Nanobody replacements against a Vibrio STAS domain protein

The target was a STAS domain-containing protein from Vibrio.

Target sequence: MNIKIEFAYLVDHVGVEEAETLLTWMESTPGSSVNLKHCKHVHSAVLQALMYEKPRVTVLPNDPELKQWLSAANIIGKGESSHV

Starting nanobody, numbered sequentially along the chain: QVQLVESGGGLVQAGGSLRLSCAASGYTEDSYHDGWFRQAPGKEREGVAAMEKGGVVILYADSVKGRFTISRDKGKNTVYLQMDSLKPEDTATYYCAAGENGLSLRGYKHWGQGTQVTVSS

In silico complex, binder last:
């Protein structure tokens, strides 16, 4: 069975409870992508999952602190992930 | 006992909109991932949209991204699929599903009966 759900929105506070589910999804979904427009915070376990899997980020977070964290973690480039 | 009942299917012209509802009973939404799946005649069942149990991870198939929106109303214990800009290839039986174990098809243990969506040109 092919589920082929390749795109995710992360919104508000993405806590430790979501880390395993998100990691498992990215591992099983080559070419997965994420929209971070309304994401305000990610738990360190979620950050580690994003650093490891490096999904395509289609929209940068509006939240400036999260944007700085993700840039420092090389999850988004300084301007590179602004392409849709 | 978990029960899922879909409603809102029908016939619609291409470019039109439809809103599916999935009334759930027998569980709290915080305990289950919710998903919408579809199956056209002669095709395998495929994932359309999913919402992780905490409601902060929301997933879409690329084929429906930007056109479909999954949402939840905790007060009514109901999951919705808003379908806009419908195409003939969206024609299928749509199923809502709930499960505890990840977002894979096998992880969804509870399924509705399905509602038919037919998109004509």
């Amino acid at each position: 069975m092919n589920i082929k759900i390749e795109f995710a929105y992360l919104v508000d506070h993405v806590g430790v409870e979501e880390a395993e589910t998100l990691l498992t999804w990215m591992e099983s979904t080559p070419g997965s992508s994420v929209n971070l427009k309304h994401c305000k915070h990610v738990h360190s376990a979620v950050l580690q999952a994003l650093m490891y899997e490096k999904p395509r980020v289609t929209v940068l977070p509006n939240d400036p602190e999260l944007k700085q964290w993700l840039s420092a973690a090389n999850i988004i480039g300084k301007g590179e992930s602004s392409h849709v | 006992q978990v029960q899922l009942v879909e409603s809102g299917g029908g016939l619609v012209q291409a470019g039109g909109s439809l809103r599916l509802s999935c009334a759930a009973s027998g569980y709290t939404e915080d305990s289950y991932h919710d998903g919408w799946f579809r199956q056209a005649p002669g095709k395998e069942r495929e994932g359309v949209a999913a919402m992780e149990k905490g409601g902060v991870v929301i997933l879409y198939a690329d084929s429906v991204k930007g056109r479909f929106t999954i949402s939840r109303d905790k007060g009514k214990n109901t999951v919705y699929l808003q379908m806009d800009s419908l195409k003939p290839e969206d024609t299928a039986t749509y199923y809502c599903a709930a499960g505890e174990n990840g977002l894979s098809l096998r992880g969804y243990k509870h399924w509705g009966q399905g509602t038919q969506v037919t998109v004509s040109s």

Every structure and effect on binding described here is a computed estimate, not a measurement.

The first step was E52Y, in CDR2 of the nanobody, and predicted affinity was much lower. The original Glu52 lay against Glu18 on a target helix, placing like charges close together. Tyrosine removes that repulsion, but the model could no longer place the nanobody with confidence, so there were no new contacts to read. The ring may have been too bulky for this spot. The starting design stayed the best design so far.

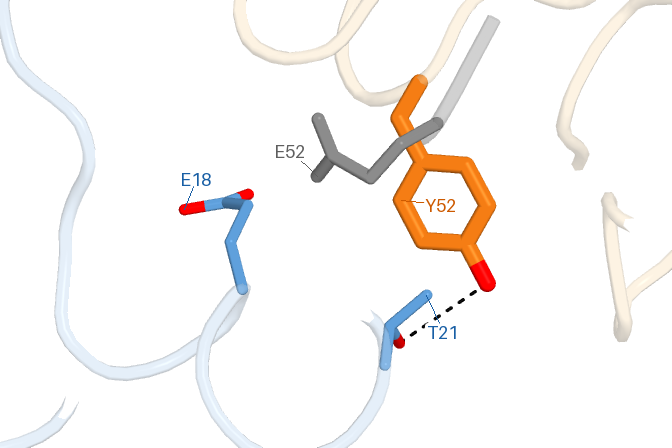
E52Y is shown with target Glu18 and Thr21, with the old side chain in gray, the new one in orange and target residues in blue. The close-ups each come from a single predicted structure, whose polar contacts are dashed; a bond that most other predictions lack is treated as absent in the text.

Next came H33Y/S104V, which gave a much lower predicted affinity. His33 in the nanobody's CDR1 had only grazed target Thr21, and Ser104 in CDR3 had only grazed target Ile3. With larger side chains at both positions, no reliable binding arrangement emerged. Either replacement, or the combination, could have been responsible, and neither was kept.

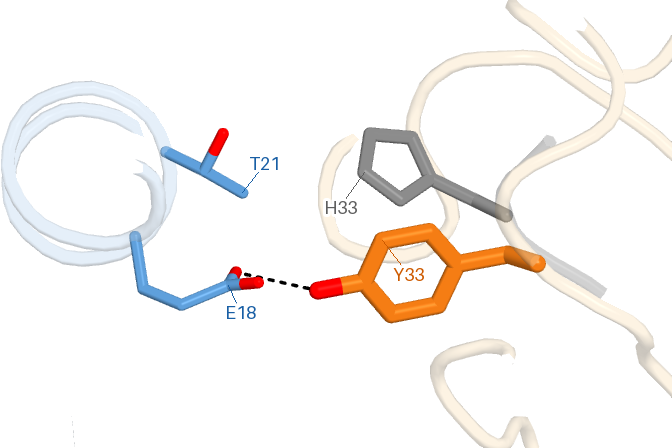
H33Y is shown with target Glu18 and Thr21.

With V56I in CDR2, predicted affinity was much lower than for the starting design. The nanobody's Val56 made a backbone hydrogen bond with target Val11 and nestled against Val11, Val14 and Glu18. Isoleucine kept the hydrogen bond but lost the packing against Val11. Farther away, nanobody Phe37 and Leu105 lost their contacts with target Ile3 and Met1, respectively. This suggests a snug site where one extra carbon can shift the whole nanobody. Valine stayed.

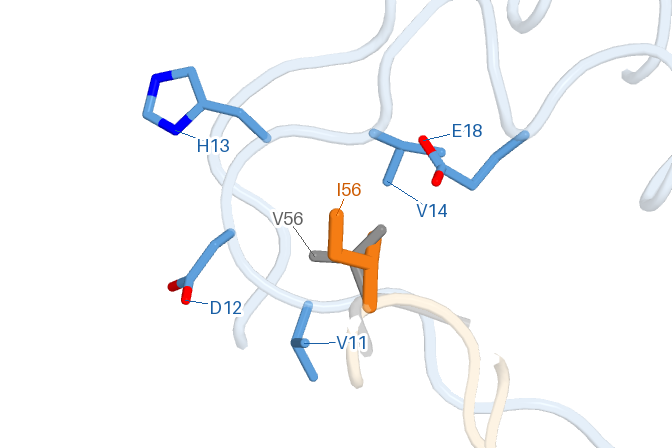
V56I is shown with target Val11, Asp12, His13, Val14 and Glu18.

The replacement I58L, also in CDR2, led to higher predicted affinity. Both residues formed a backbone hydrogen bond with Tyr9 on a target strand. Leucine gave up isoleucine's contact with target Val11, and the neighboring nanobody Leu59 lost its contact with target Ile5, so the contacts do not explain the gain. The I58L variant became the best design so far.

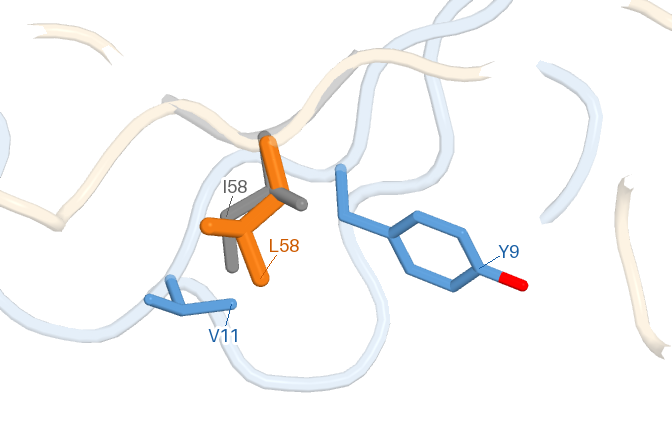
I58L is shown with target Tyr9 and Val11.

S104A/L105I, in CDR3, left predicted affinity about the same. The nanobody's Ser104 had brushed target Ile3, while Leu105 rested against Met1 and Ile3. Alanine found no consistent partner, and isoleucine only skimmed Met1. Since little changed, these side-chain contacts with the target's N-terminal loop probably contributed modestly. The pair was not carried forward.

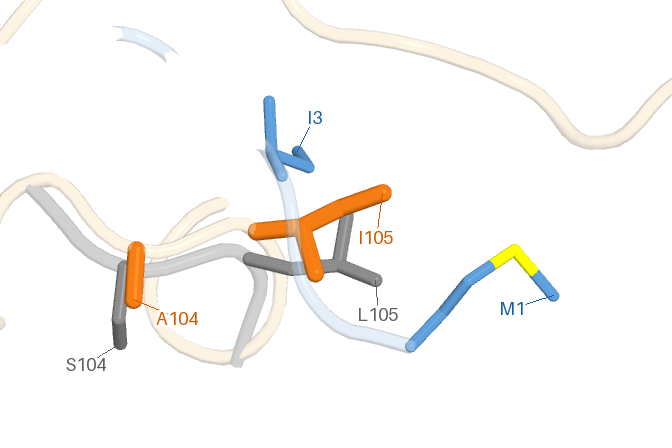
L105I and S104A are shown with target Met1 and Ile3.

Predicted affinity was lower after V57F in CDR2. The nanobody's Val57 sat between target strand and helix, touching Leu10, Glu18 and Leu22. Phenylalanine kept Leu10 and Leu22, left Glu18, and reached Ala8, Thr21 and Trp25. Nanobody Leu59 regained target Ile5, while Leu105 lost target Met1. An aromatic ring suits such a nonpolar surface chemically, but its size or rigidity may have strained the fit. Touching more of the target was not enough, and valine remained.

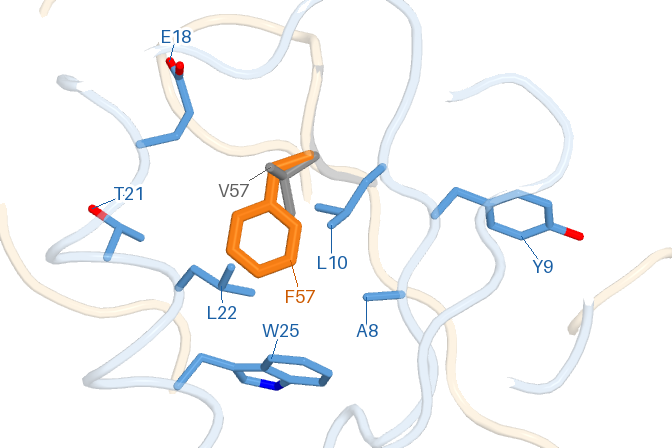
V57F is shown with target Ala8, Tyr9, Leu10, Glu18, Thr21, Leu22 and Trp25.

The following step, L58N, made predicted affinity much lower. Asparagine preserved the backbone hydrogen bond to target Tyr9, and the contacts offered no clear cause. Asparagine is polar and less inclined than leucine to adopt a strand conformation, either of which might matter where the nanobody runs alongside a target strand. Leucine was retained.

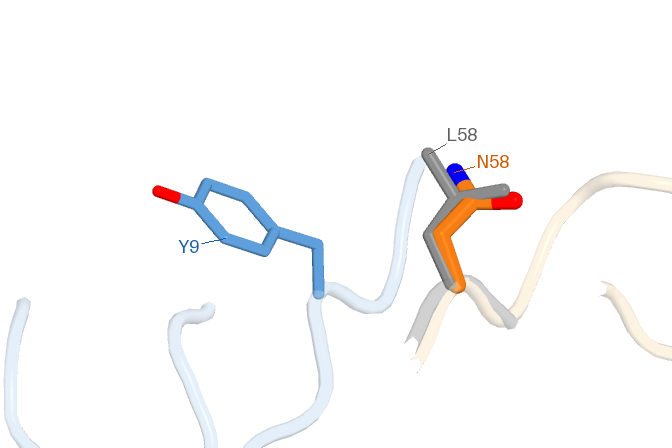
L58N is shown with target Tyr9.

L58R at the same position also gave a much lower predicted affinity than the best design so far. The backbone bond to target Tyr9 again survived, and nanobody Leu59 even recovered its contact with target Ile5. The charged end of arginine found no partner, however. Polarity is what it shares with asparagine, suggesting a preference for a nonpolar side chain here. The replacement was dropped.

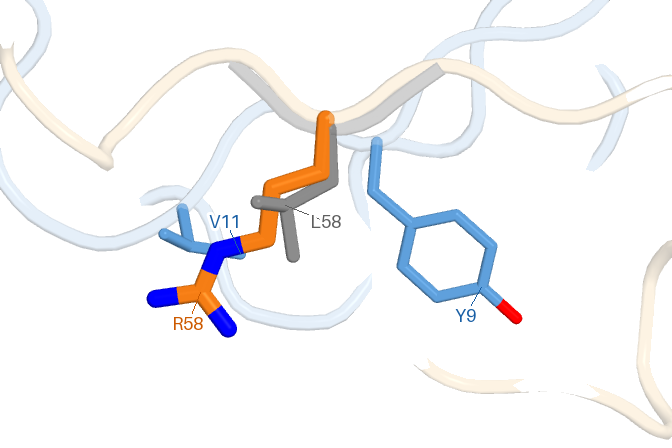
L58R is shown with target Tyr9 and Val11.

For S104D in CDR3, predicted affinity was essentially unchanged. Serine's faint contact with target Ile3 disappeared, and aspartate made no lasting contact of its own, although nanobody Leu59 picked up target Ile5. That a new negative charge mattered so little suggests this side chain faced mostly solvent. The design kept Ser104.

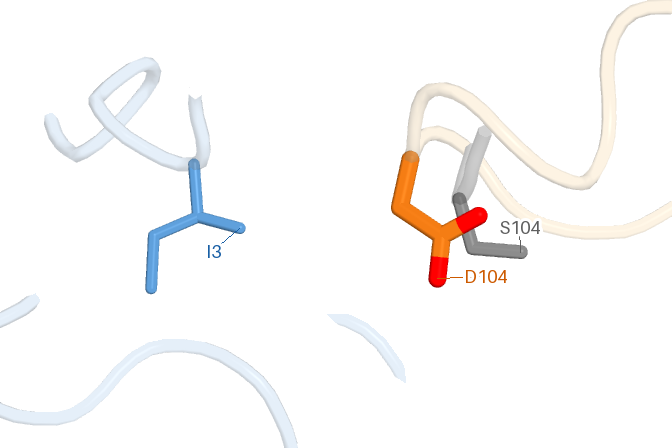
S104D is shown with target Ile3.

The CDR3 pair L103W/L105I resulted in lower predicted affinity. The nanobody's Leu103 lay against Thr21 on the target helix, and tryptophan extended that contact to Trp25. Ile105 lost leucine's hold on target Met1 and Ile3, while nanobody Leu59 gained target Ile5. L105I had been tolerated alongside S104A, which casts suspicion on the bulky tryptophan, but L103W was never tested alone. Both leucines stayed.

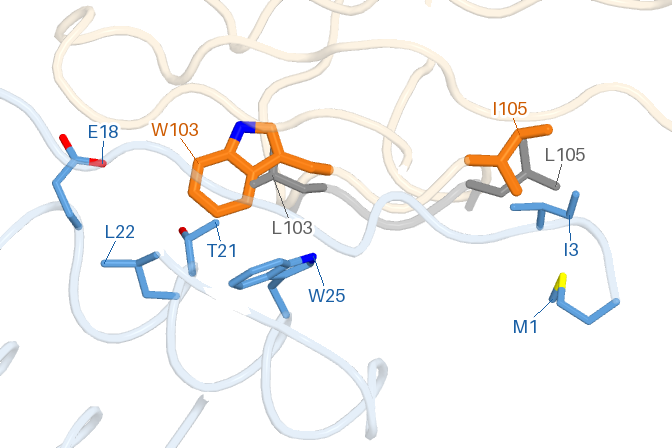
L103W and L105I are shown with target Met1, Ile3, Glu18, Thr21, Leu22 and Trp25.

G54S/S104Q made no real difference to predicted affinity. In place of the light touch of Gly54 in CDR2, serine formed a hydrogen bond with target Glu18. In CDR3, glutamine traded serine's slight contact with target Ile3 for a hydrogen bond to Ser28, and nanobody Leu59 again reached target Ile5. Exposed polar groups already bond with water, so pairing them across an interface often gains little, which may have been the case here. Neither replacement was adopted.

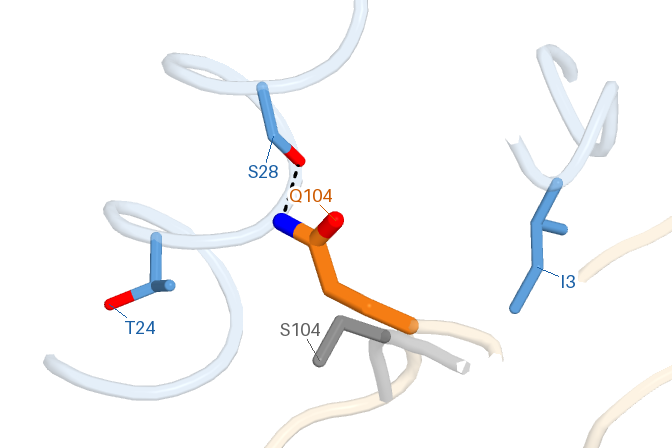
S104Q is shown with target Ile3, Thr24 and Ser28.

With L58Q, predicted affinity came out much lower. Glutamine maintained the backbone bond to target Tyr9. Nanobody Leu59 and Tyr60 gained contacts with target Ile5 and Phe7, respectively, while Leu105 lost Met1, shifts that hardly explain so large a drop. Asparagine, arginine and glutamine differ in length and charge, so their shared polarity remained the likeliest cause. Leu58 stayed in place.

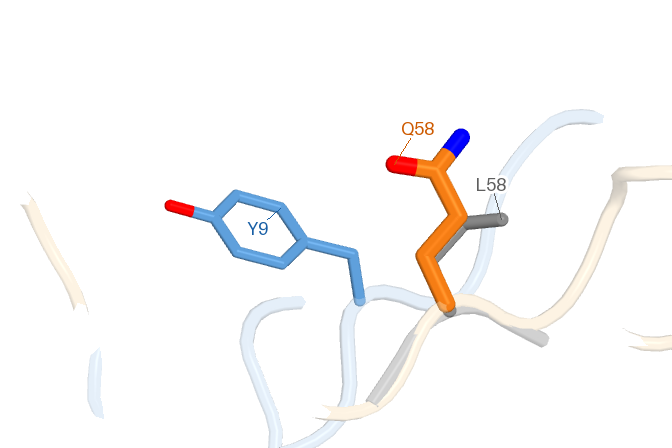
L58Q is shown with target Tyr9.

The next step was G102P in CDR3, and predicted affinity was higher. Glycine had no regular contact with the target, and proline only brushed Ile3 and Thr21. More changed elsewhere in the nanobody: Leu58 settled against target Tyr9, Tyr60 against Phe7 and Leu103 against Thr24, although Leu105 let go of Ile3. Glycine is very flexible and proline restricts the backbone, so the replacement may have held CDR3 in a shape suited to the target. The best design so far now carried I58L/G102P.

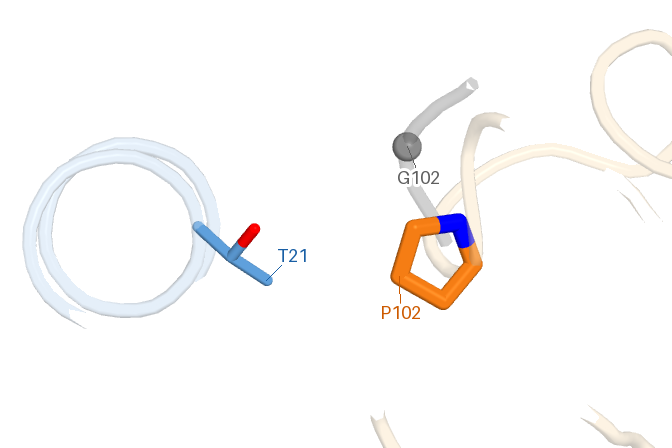
G102P is shown with target Thr21, with the old binder laid onto the new pose.

E52T/V57L, in CDR2, brought higher predicted affinity. Where the nanobody's Glu52 had faced the like charge of target Glu18, threonine formed a hydrogen bond with it. Leu57 kept valine's contacts with target Leu10 and Leu22 and exchanged Glu18 for Thr21, while nanobody Tyr60 lost its packing against target Phe7. Threonine plausibly relieved the repulsion without tyrosine's bulk, and leucine may have filled the groove more comfortably than phenylalanine. The credit cannot be divided between them. Both joined the best design so far.

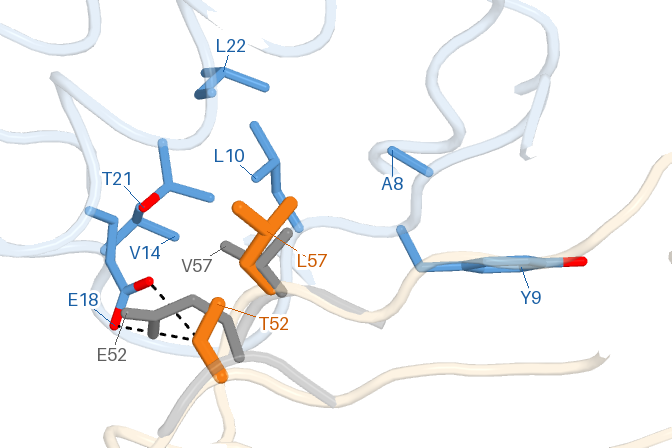
V57L and E52T are shown with target Ala8, Tyr9, Leu10, Val14, Glu18, Thr21 and Leu22.

After L58W, predicted affinity held about level. Like leucine, tryptophan bonded to the backbone of target Tyr9 and leaned against that residue, and it also reached Val11. Tolerance of so large a ring suggests that the polar replacements had suffered from their chemistry rather than from a lack of room, though they were tested on an earlier design. Leucine was kept.

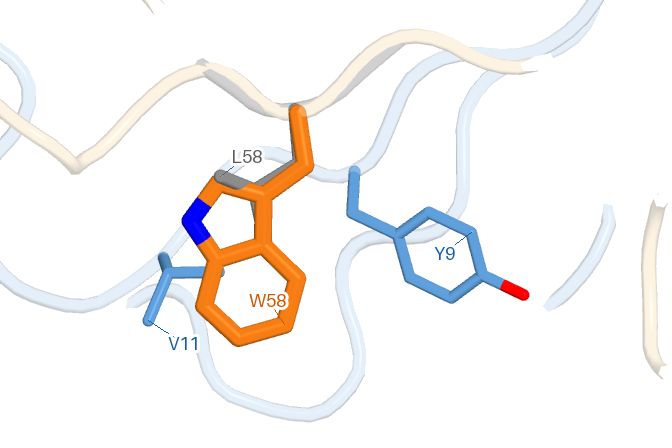
L58W is shown with target Tyr9 and Val11.

L57I produced no clear change in predicted affinity. Isoleucine retained target Leu10 and Leu22 and touched Val14 and Glu18 instead of Thr21, while nanobody Pro102 made firmer contact with target Thr21. The groove apparently accepted either branching pattern in a side chain of this size. Leu57 remained.

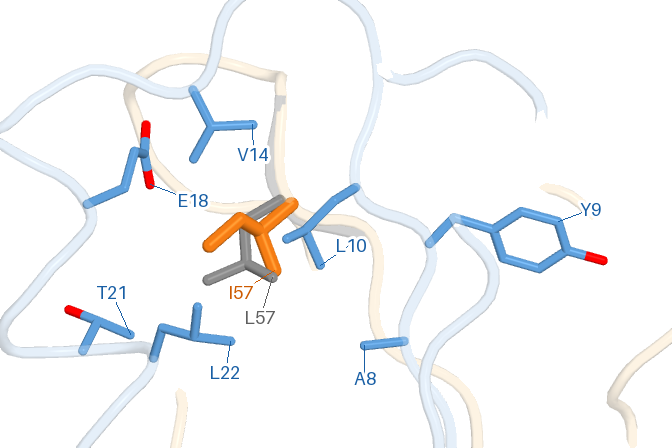
L57I is shown with target Ala8, Tyr9, Leu10, Val14, Glu18, Thr21 and Leu22.

The best design overall carried E52T/V57L/I58L/G102P. Its predicted affinity was much higher than that of the starting nanobody, and its interface was modelled with confidence.

Final sequence: QVQLVESGGGLVQAGGSLRLSCAASGYTEDSYHDGWFRQAPGKEREGVAAMTKGGVLLLYADSVKGRFTISRDKGKNTVYLQMDSLKPEDTATYYCAAGENPLSLRGYKHWGQGTQVTVSS

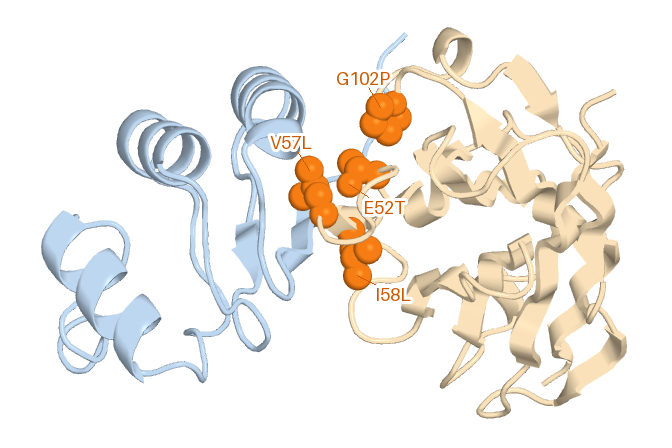
The whole final complex is shown with the target in pale blue, the binder in pale orange and the side chains that differ from the start as orange spheres.

For this target, the predictions favor a binder that pairs its backbone with the target strand and lays nonpolar side chains against the neighboring helix. In the final model, nanobody Val56 bonded to the backbone of target Val11, Leu58 to Tyr9, and Tyr60 to Glu6 and Phe7. Nanobody Leu59 covered target Ile5, Ala8 and Trp25, while framework Asp62 and Lys65 lay against target Glu6 and Phe7. In CDR3, Leu103 rested on target Thr21, Thr24 and Trp25, and the backbones of Leu103 and Leu105 bonded to target Ile3 and Met1. Nanobody Phe37 and Tyr108 also met target Ile3.

On the binder, the predictions favor valine at 56, a medium aliphatic residue such as leucine or isoleucine at 57, leucine or tryptophan at 58, and proline at 102. They also appear to favor a small hydrogen-bonding residue at 52, facing target Glu18, and leucine at 103, though the evidence for both came from paired replacements. Position 104 accepted several side chains without gain. The predictions argue against polar or charged residues at 58, aromatic rings at 52 and 57, isoleucine at 56, and the combinations H33Y/S104V and L103W/L105I.